The target is a TIGR00725 family protein from Alphaproteobacteria, or possibly one domain of it. The starting binder is a helical minibinder of 69 residues.

Target sequence: MTNAKFYNAGDAIYGPRGRLDPWNWCWQDAGLPEGAVELTAREVLAYLSRSGARQIPVGVIGPREAGKDKLQMAEQVGSAIGGLGLTMICGGRTGVMAAAAKGCRASGGLTVGMLPGHDWREANEDIMLPIATGLSEARNMIIAKSSAVLIAIGGSYGTLSEIAYGLHFSKPVIVLGDAPDVAGTERAANVEEAIESMASHLLTN

Starting binder: MDEKVKGVVKEIANMGRKEGLSPEKVKTYATAFLVSFFALGDDELIQHVLDSLDPETRREAEKRFRAQV

A model of the two together, with the target as the first chain:
Amino acid sequence: MTNAKFYNAGDAIYGPRGRLDPWNWCWQDAGLPEGAVELTAREVLAYLSRSGARQIPVGVIGPREAGKDKLQMAEQVGSAIGGLGLTMICGGRTGVMAAAAKGCRASGGLTVGMLPGHDWREANEDIMLPIATGLSEARNMIIAKSSAVLIAIGGSYGTLSEIAYGLHFSKPVIVLGDAPDVAGTERAANVEEAIESMASHLLTN
Amino acid sequence: MDEKVKGVVKEIANMGRKEGLSPEKVKTYATAFLVSFFALGDDELIQHVLDSLDPETRREAEKRFRAQV
């Protein structure tokens, strides 16, 4: 957990690297104004969702078949993403993807599905924006490149190609559940820890 | 080879020897890796996947991969 402090003053967010540009998600040199009010990372994200920040996707990856524990974690992760006003992107199919999309949609977030086949109707019912790619597993490259952060929920060997894309493109990859430890990834012990890590990564670019 | 994915390469190398992983799942995962790494254009990663497999599994995974590309 980082010790970075964030502040709201007027219509802007400030942190260790100055003032946040919410459209490009980058920091610009600026001094901290008087009367600034301290915010947690999650409070910053909630503020940004109400103030017109550009929608930058958080990727959720995981197996098409998962036990109840993984599905519950996935739904909780999705709910937290949507509850913070963030957009979720995934492969659009079953299992972890569907559970996360359910949680995200239920909490008011936008759910984007990058489908492996040619028919957008293959998307699970909680994908609000289905995109047919016809790229099979290679569509996971688009998910990784588009995501500011990737959250991998379970999925042992079934998630390694998506993890590889994330690492290849220098994206933070947070691992939750029973996936094997993979060098370069960041393990979270639970959903709360994963969301705190996600928020930190989104705000330290 | 991309140093950032060395951890993934290590896990792939163990896939064919992992007890409790059915032959069909190994073929499925191997096919997915081949498709994914082909899209990256990294022949070294592709070769690592192929070298991690017994001959029968390799042959079937290559067949499935070529049917998709």

The site is largely helical, running along the target from Tyr157 to Ser170, with Glu137 and Ala138 alongside. The binder meets it mainly through its first two helices. Every structure and binding outcome here is computed, not measured.

Each design is built on the best one so far, called the reference, and compared with it. Substitutions are always in the binder, and residues numbered above 69 always belong to the target.

## Design 1: V8A/K18S/S36K

This variant's affinity is estimated to be lower than that of the reference, the starting binder. Originally, Val8 rests on Leu160 and Ala164, Lys18 lies against Tyr157, and Ser36 makes a backbone hydrogen bond to Tyr165. The variant cannot be placed reliably, so its contacts are unknown. Alanine may cover too little nonpolar surface, or lysine may crowd Tyr165.

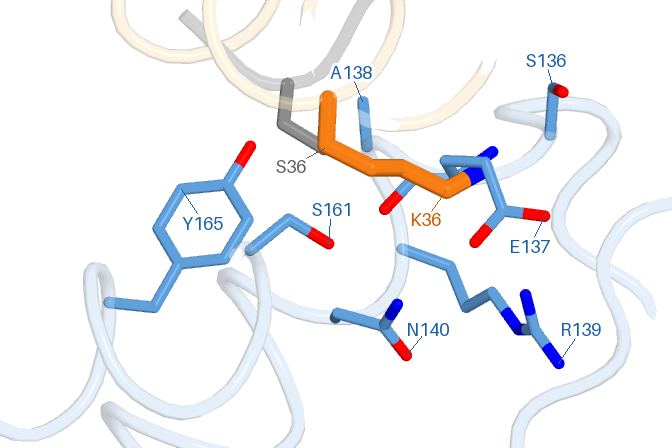
S36K laid onto the earlier pose near the target's Glu137, Ala138 and Tyr165, with the old side chain gray, the new one orange and target residues blue. Throughout, dashed lines are the polar contacts of just the one model drawn; the text follows the consensus of the predictions, so the two can differ.

## Design 2: V8I/K18R/L21M

Adding V8I/K18R/L21M should weaken binding. Val8 sits against Leu160 and Ala164, while Lys18 and Leu21 reach Tyr157 from a loop. Each replacement is similar in chemistry but different in shape, and no dependable pose emerges to show which one matters.

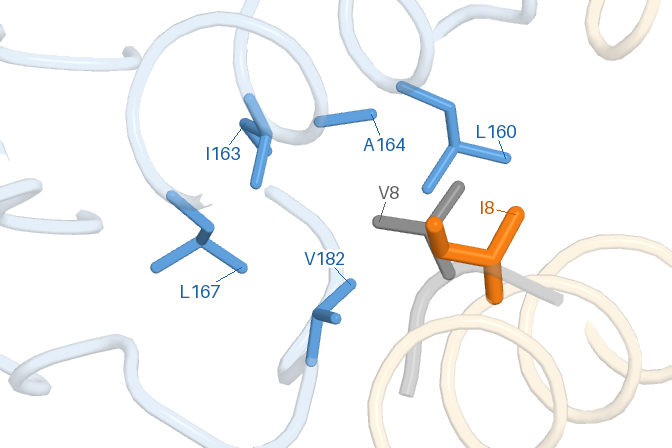
V8I beside the target's Leu160, Ala164 and Val182.

## Design 3: S22N/K25E/A32G

The binder bearing S22N/K25E/A32G is predicted to engage the target more tightly, and it becomes the reference. Ala32, in helix 2, only grazed Glu137, whereas Gly32 makes a backbone hydrogen bond to Tyr165. Positions 22 and 25 had no lasting contacts, but Glu25 now lies against Tyr157 and Asn22 brushes it.

The pose also shifts. In helix 1, Asp2 and Lys4 give up hydrogen bonds to His168 and Ser170, Lys4 moves from Leu167 to Gly184, Val5 reaches Leu167, and Ile12 meets Leu160. Removing the methyl group at 32 may let helix 2 settle closer, though the other substitutions could contribute.

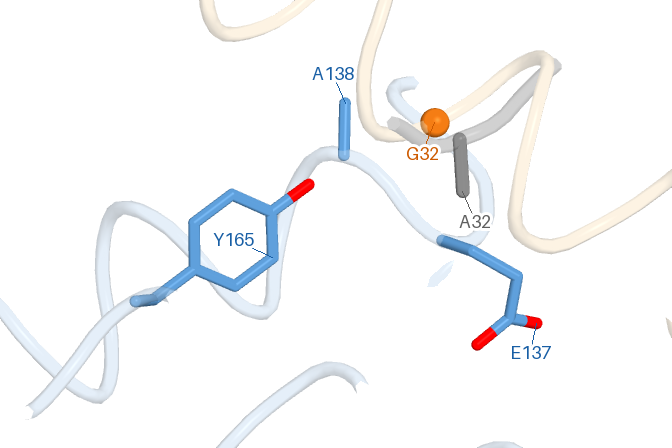
A32G near the target's Glu137, Ala138 and Tyr165, with the old binder laid onto the new pose.

## Design 4: K4L/E25D/G32A

The predicted verdict on K4L/E25D/G32A is strongly destabilizing for binding. In the reference, Lys4 lies over Ala183 and Gly184, Glu25 touches Tyr157, and Gly32 bonds to Tyr165. The variant's position is uncertain. The restored methyl at 32 could obstruct a close approach, but it is not tested alone.

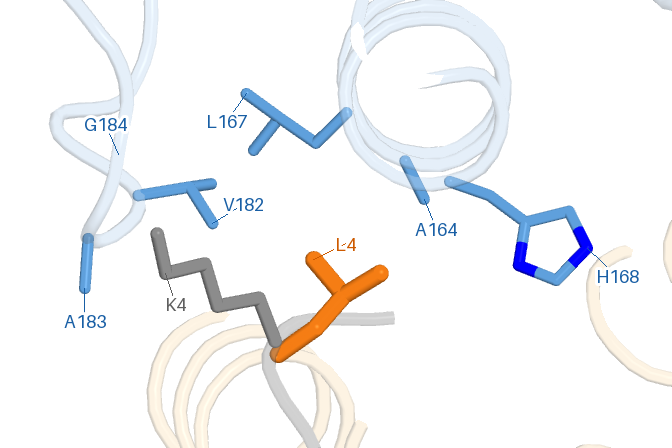
K4L among the target's Leu167, His168, Ala183 and Gly184.

## Design 5: G16A/T28I/G32A

Estimated affinity for this variant falls far below that of the reference. Gly16 and Gly32 make backbone hydrogen bonds to Tyr157 and Tyr165 respectively, and Thr28 rests on Glu137. All gain bulk, and no convincing complex results. Alanine at 32 is shared with the previous design, which strengthens the suspicion that space there is tight.

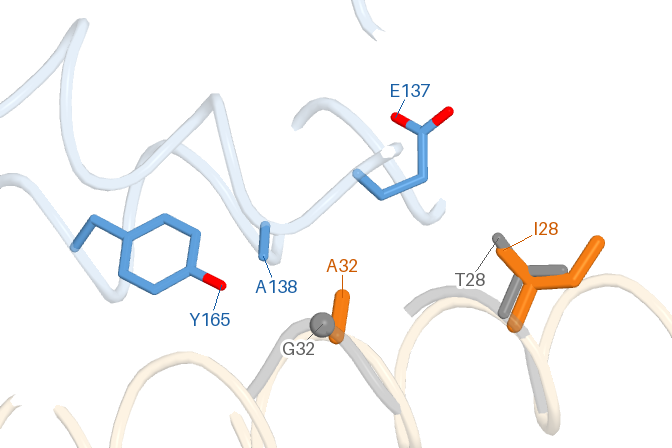
G32A and T28I near the target's Glu137, Ala138 and Tyr165.

## Design 6: D2T/F33M/L40N/D42E

These substitutions should loosen binding. Asp2 and Asp42 merely skim His168, but Phe33 covers Ser161, Ala164 and Tyr165, and Leu40 leans on Met141 and Phe169. Without a trustworthy pose, the likeliest explanation is that flexible methionine and polar asparagine replace those hydrophobic contacts poorly.

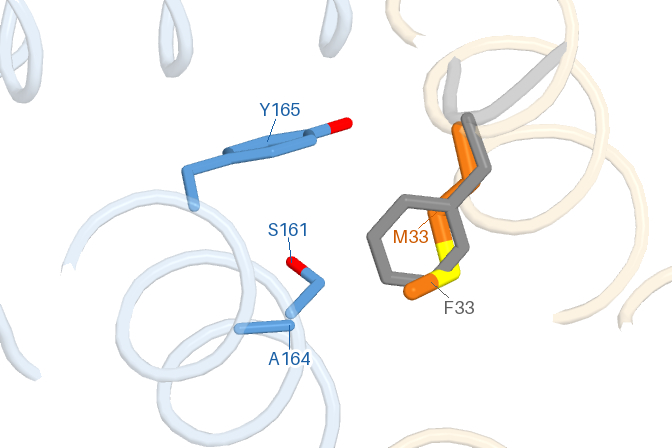
F33M beside the target's Ser161, Ala164 and Tyr165.

## Design 7: V8K/S36Y/Q68F

This binder is expected to hold the target far less tightly, and its placement is unresolved. Lysine brings a charge to where Val8 meets nonpolar Leu160, Ala164 and Val182. Tyrosine brings a large ring to where Ser36 fits against Met141 and hydrogen bonds to Tyr165. Either seems more consequential than replacing Gln68, which hardly reaches Leu135.

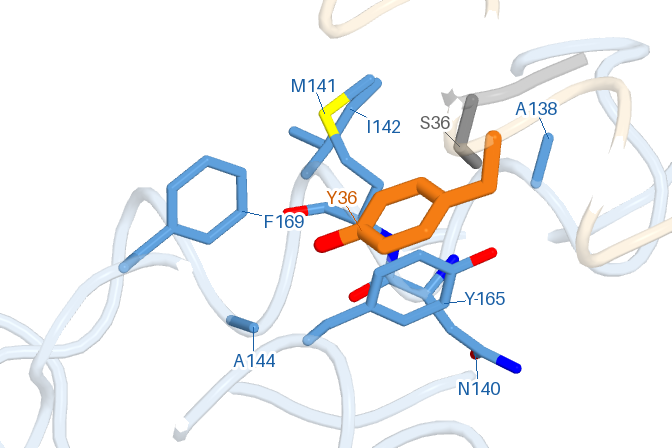
S36Y laid onto the earlier pose near the target's Met141, Tyr165 and Phe169.

## Design 8: S36K/L40V

The prediction for S36K/L40V is a large loss of binding, with no reliable pose. Lysine is much longer than the Ser36 tucked against Met141 and Tyr165, while valine may fall short of Leu40's partners, Met141 and Phe169. Every larger residue tried at 36 has accompanied a predicted loss, suggesting limited room.

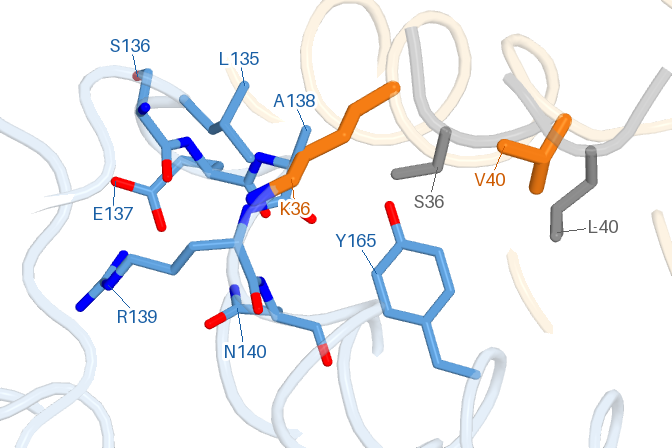
L40V and S36K laid onto the earlier pose, with the target's Glu137, Ala138 and Tyr165.

## Design 9: I12L/Y29F/F33R/L45M

Computed affinity here is much lower than the reference's. Ile12 normally touches Tyr157 and Leu160, Tyr29 sits among Glu137, Tyr157, Gly158 and Ser161, and Leu45 just reaches His168. The most drastic change puts a charged arginine in Phe33's place against Ala164 and Tyr165. That is a plausible cause, but the variant's contacts cannot be established.

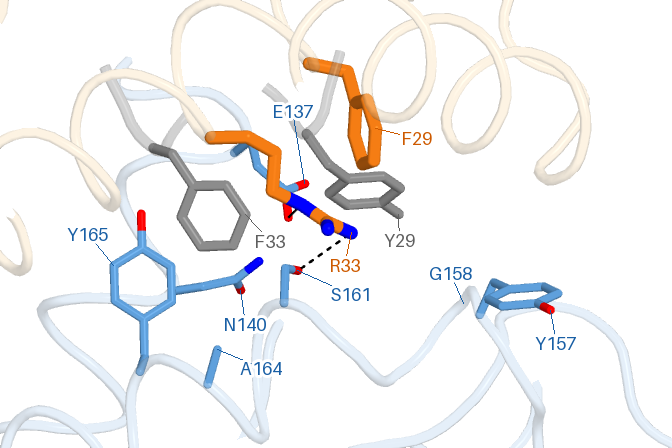
Y29F and F33R with the target's Glu137, Tyr157, Ser161 and Tyr165.

## Design 10: E25D/Y29H

Adding E25D/Y29H should tighten binding, and both substitutions carry forward. Asp25 keeps the contact with Tyr157. His29 retains tyrosine's neighbors, Glu137, Tyr157, Gly158 and Ser161, and adds a hydrogen bond to the backbone of Gly158. A smaller ring with polar nitrogens seems to suit this partly polar spot. E25D also appeared in design 4, so it is evidently not harmful in every setting.

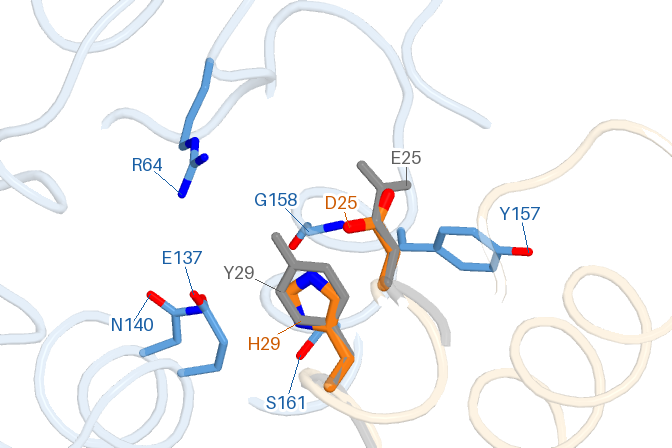
Y29H and E25D near the target's Arg64, Glu137, Tyr157 and Gly158.

## Design 11: D2N/L21H/V26M/T28A

This binder is predicted to grip the target more tightly and takes over as the reference. His21 and Met26 lie against Tyr157, as their predecessors did. Asn2 still only grazes His168, and Ala28 has less contact with Glu137 than threonine had. The clear addition is indirect: the binder's Asp25 forms a salt bridge with the target's Arg64, perhaps helped by repacking around Tyr157.

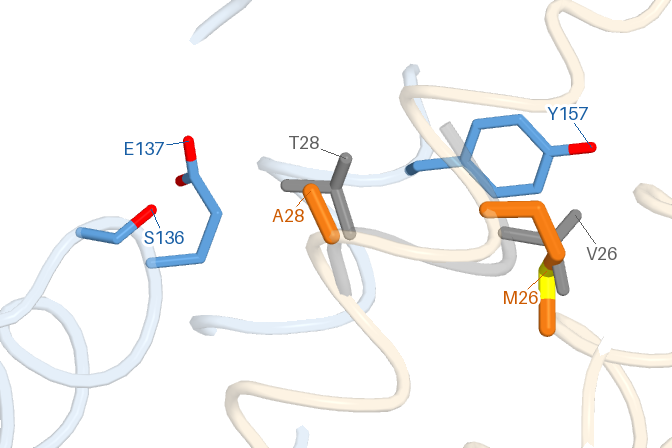
V26M and T28A beside the target's Ser136, Glu137 and Tyr157.

## Design 12: E11M/D25E/T57S

The computed effect of E11M/D25E/T57S is stabilizing for binding, so this is the new reference. Glu11 scarcely reached Leu160, whereas Met11 rests on Val182, a sensible pairing of nonpolar side chains. Ala28 also settles onto Glu137. These gains may offset the salt bridge to the target's Arg64, which Glu25 lacks in this model, although it still touches Tyr157. Position 57 stays clear of the target.

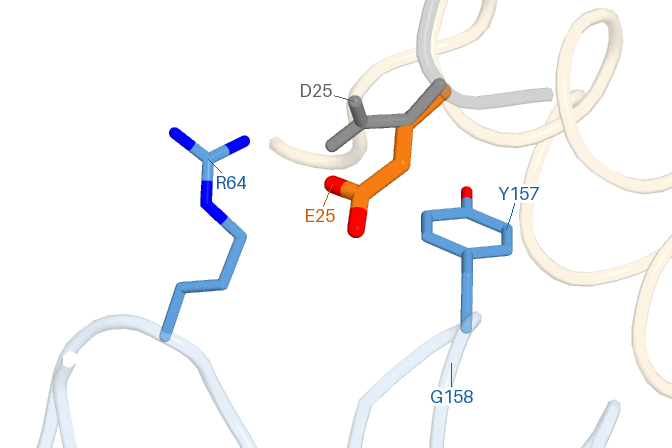
D25E with the target's Arg64, Tyr157 and Gly158.

## Design 13: M1N/K27I/H48F/K63R

This variant's affinity is estimated to exceed that of the reference, and all its substitutions are kept. Met1 lay against Leu167, while Asn1 offers a polar group that hydrogen bonds to Ser170. The other substituted positions make no persistent target contact, so any effect is probably indirect.

Elsewhere, Met11 reaches Leu160, His21 hydrogen bonds to Tyr157, and His29's bond to Gly158, which comes and goes between models, reappears. Lys4 loses Ala183, and Ile12 loses Ser161.

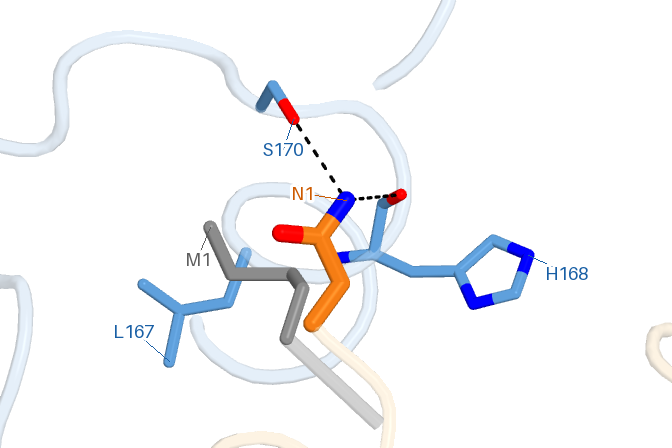
M1N near the target's Leu167, His168 and Ser170.

## Design 14: K4M/M26R/F33L/F37L

Introducing this set should make binding much weaker. Leu33 still touches Tyr165 but loses Phe33's backbone hydrogen bond to it, along with Ser161 and Ala164. Leu37 makes no consistent contact where Phe37 met Tyr165 and His168. Leucine apparently cannot fill the space of these rings.

Met4 moves from Gly184 to Ala183. Arg26 stays on Tyr157, but Ile12's contact and His21's hydrogen bond with that tyrosine disappear.

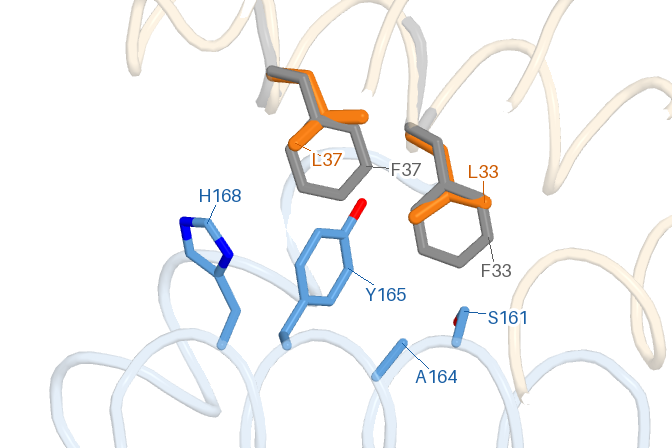
F33L and F37L beside the target's Ser161, Ala164, Tyr165 and His168.

## Design 15: V5I/F33W

The binder bearing V5I/F33W is modelled as binding far less tightly. Ile5 keeps His168 and trades Leu167 for Ala164. Trp33 gains a hydrogen bond to Ser161 but loses Ala164 and the backbone bond to Tyr165. The bulkier ring may disturb how helix 2 sits, though V5I could share responsibility.

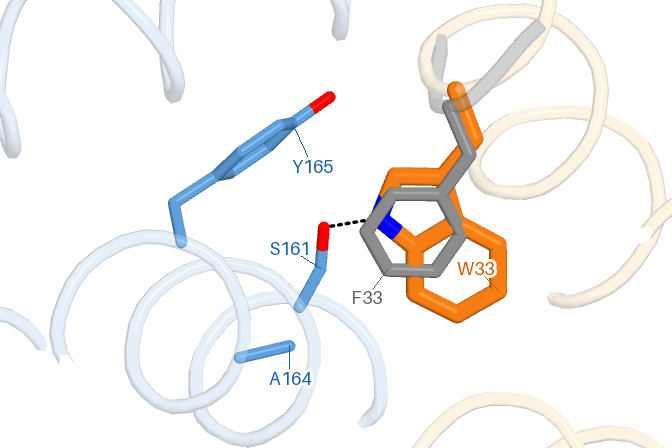
F33W with the target's Ser161, Ala164 and Tyr165.

## Design 16: N1Q/N2L/G16F/F33W

This combination is predicted to be strongly destabilizing for binding. Gln1 preserves the bond to Ser170, and Leu2 loses only a glancing contact. This time Trp33 keeps phenylalanine's contacts while bonding to Ser161, so the losses seen in design 15 cannot be a general explanation for tryptophan.

Phe16 retains the backbone bond to Tyr157 and adds packing against it. However, Met15's backbone bond to Tyr157, Met26's contact with it and His29's bond to Gly158 all vanish, suggesting that the new ring at 16 crowds its neighbors.

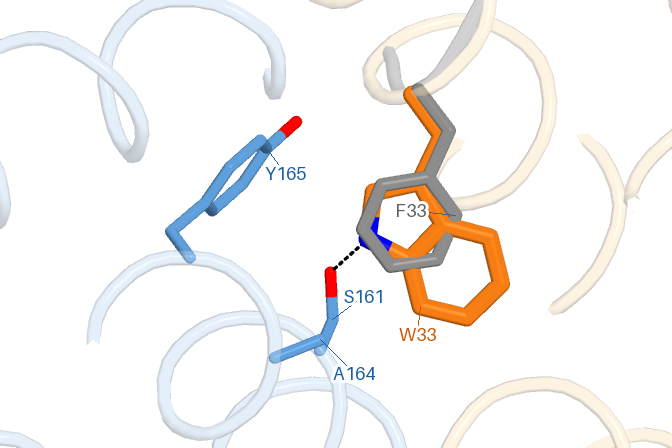
F33W near the target's Ser161, Ala164 and Tyr165.

## Design 17: N1L/K4Q/L40I

Estimated affinity is lower than that of the reference. Leu1 cannot make asparagine's side-chain hydrogen bond to Ser170 and only skims the surface. Gln4 shifts from Gly184 to Ala183, and Ile40 keeps Phe169 while adding Met141. The lost bond may matter, since the contacts at 40 offer no explanation for the decline.

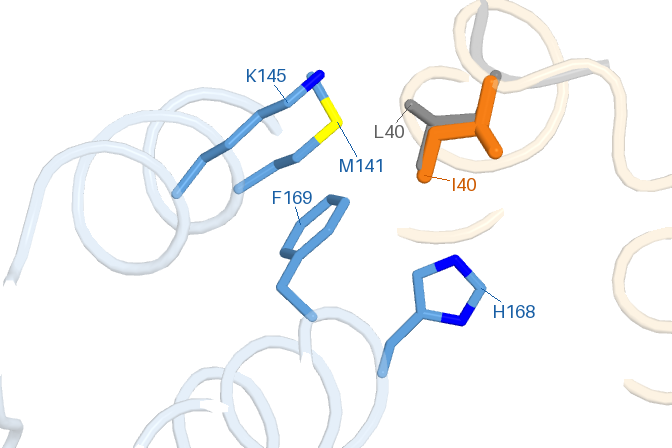
L40I among the target's Met141, Lys145, His168 and Phe169.

## What the target wants

Design 13 is the best overall, combining the substitutions of designs 3, 10, 11, 12 and 13. It is predicted to bind far better than the starting binder, with a confidently modelled interface.

Final binder: NNEKVKGVVKMIANMGRKEGHNPEEMIAHATGFLVSFFALGDDELIQFVLDSLDPESRREAERRFRAQV

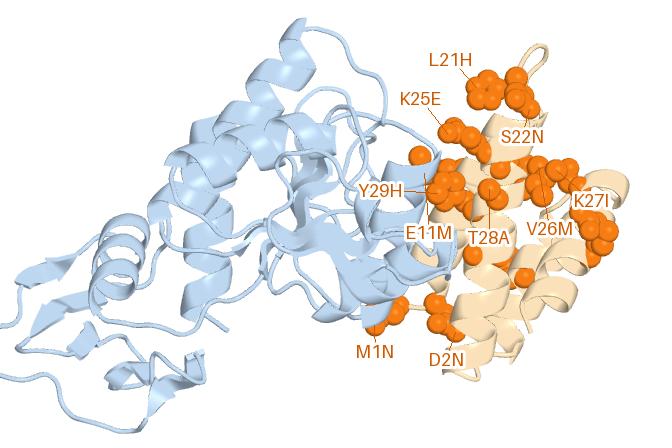
The final complex, with the target pale blue, the binder pale orange and side chains that differ from the start as orange spheres.

Because substitutions came in groups, preferences at individual positions are inferences. Around the target's Tyr165, the predictions favor small residues next to aromatic ones on helix 2: Gly32 and Ser36 for close hydrogen bonding, and Phe33 and Phe37 for packing. Leu40 extends this face to Phe169.

On helix 1, they favor nonpolar Val5, Val8, Met11 and Ile12 along the target's Leu160, Ala164, Leu167 and Val182, with Asn1 bonding to Ser170 and Lys4 beside Gly184. The target's Tyr157 is enclosed by the binder's Met15, Gly16, His21, Glu25, Met26 and His29. In the final model, His29 also bonds to the backbone of Gly158, and Glu25 forms a salt bridge with the target's Arg64.

The predictions argue against added bulk at binder positions 16, 32 and 36, and against charge at 8 or 33. Every design that replaces Val8, Phe33 or Leu40 is predicted to bind less well, even with a chemically similar residue, so shape appears to matter as much as hydrophobicity.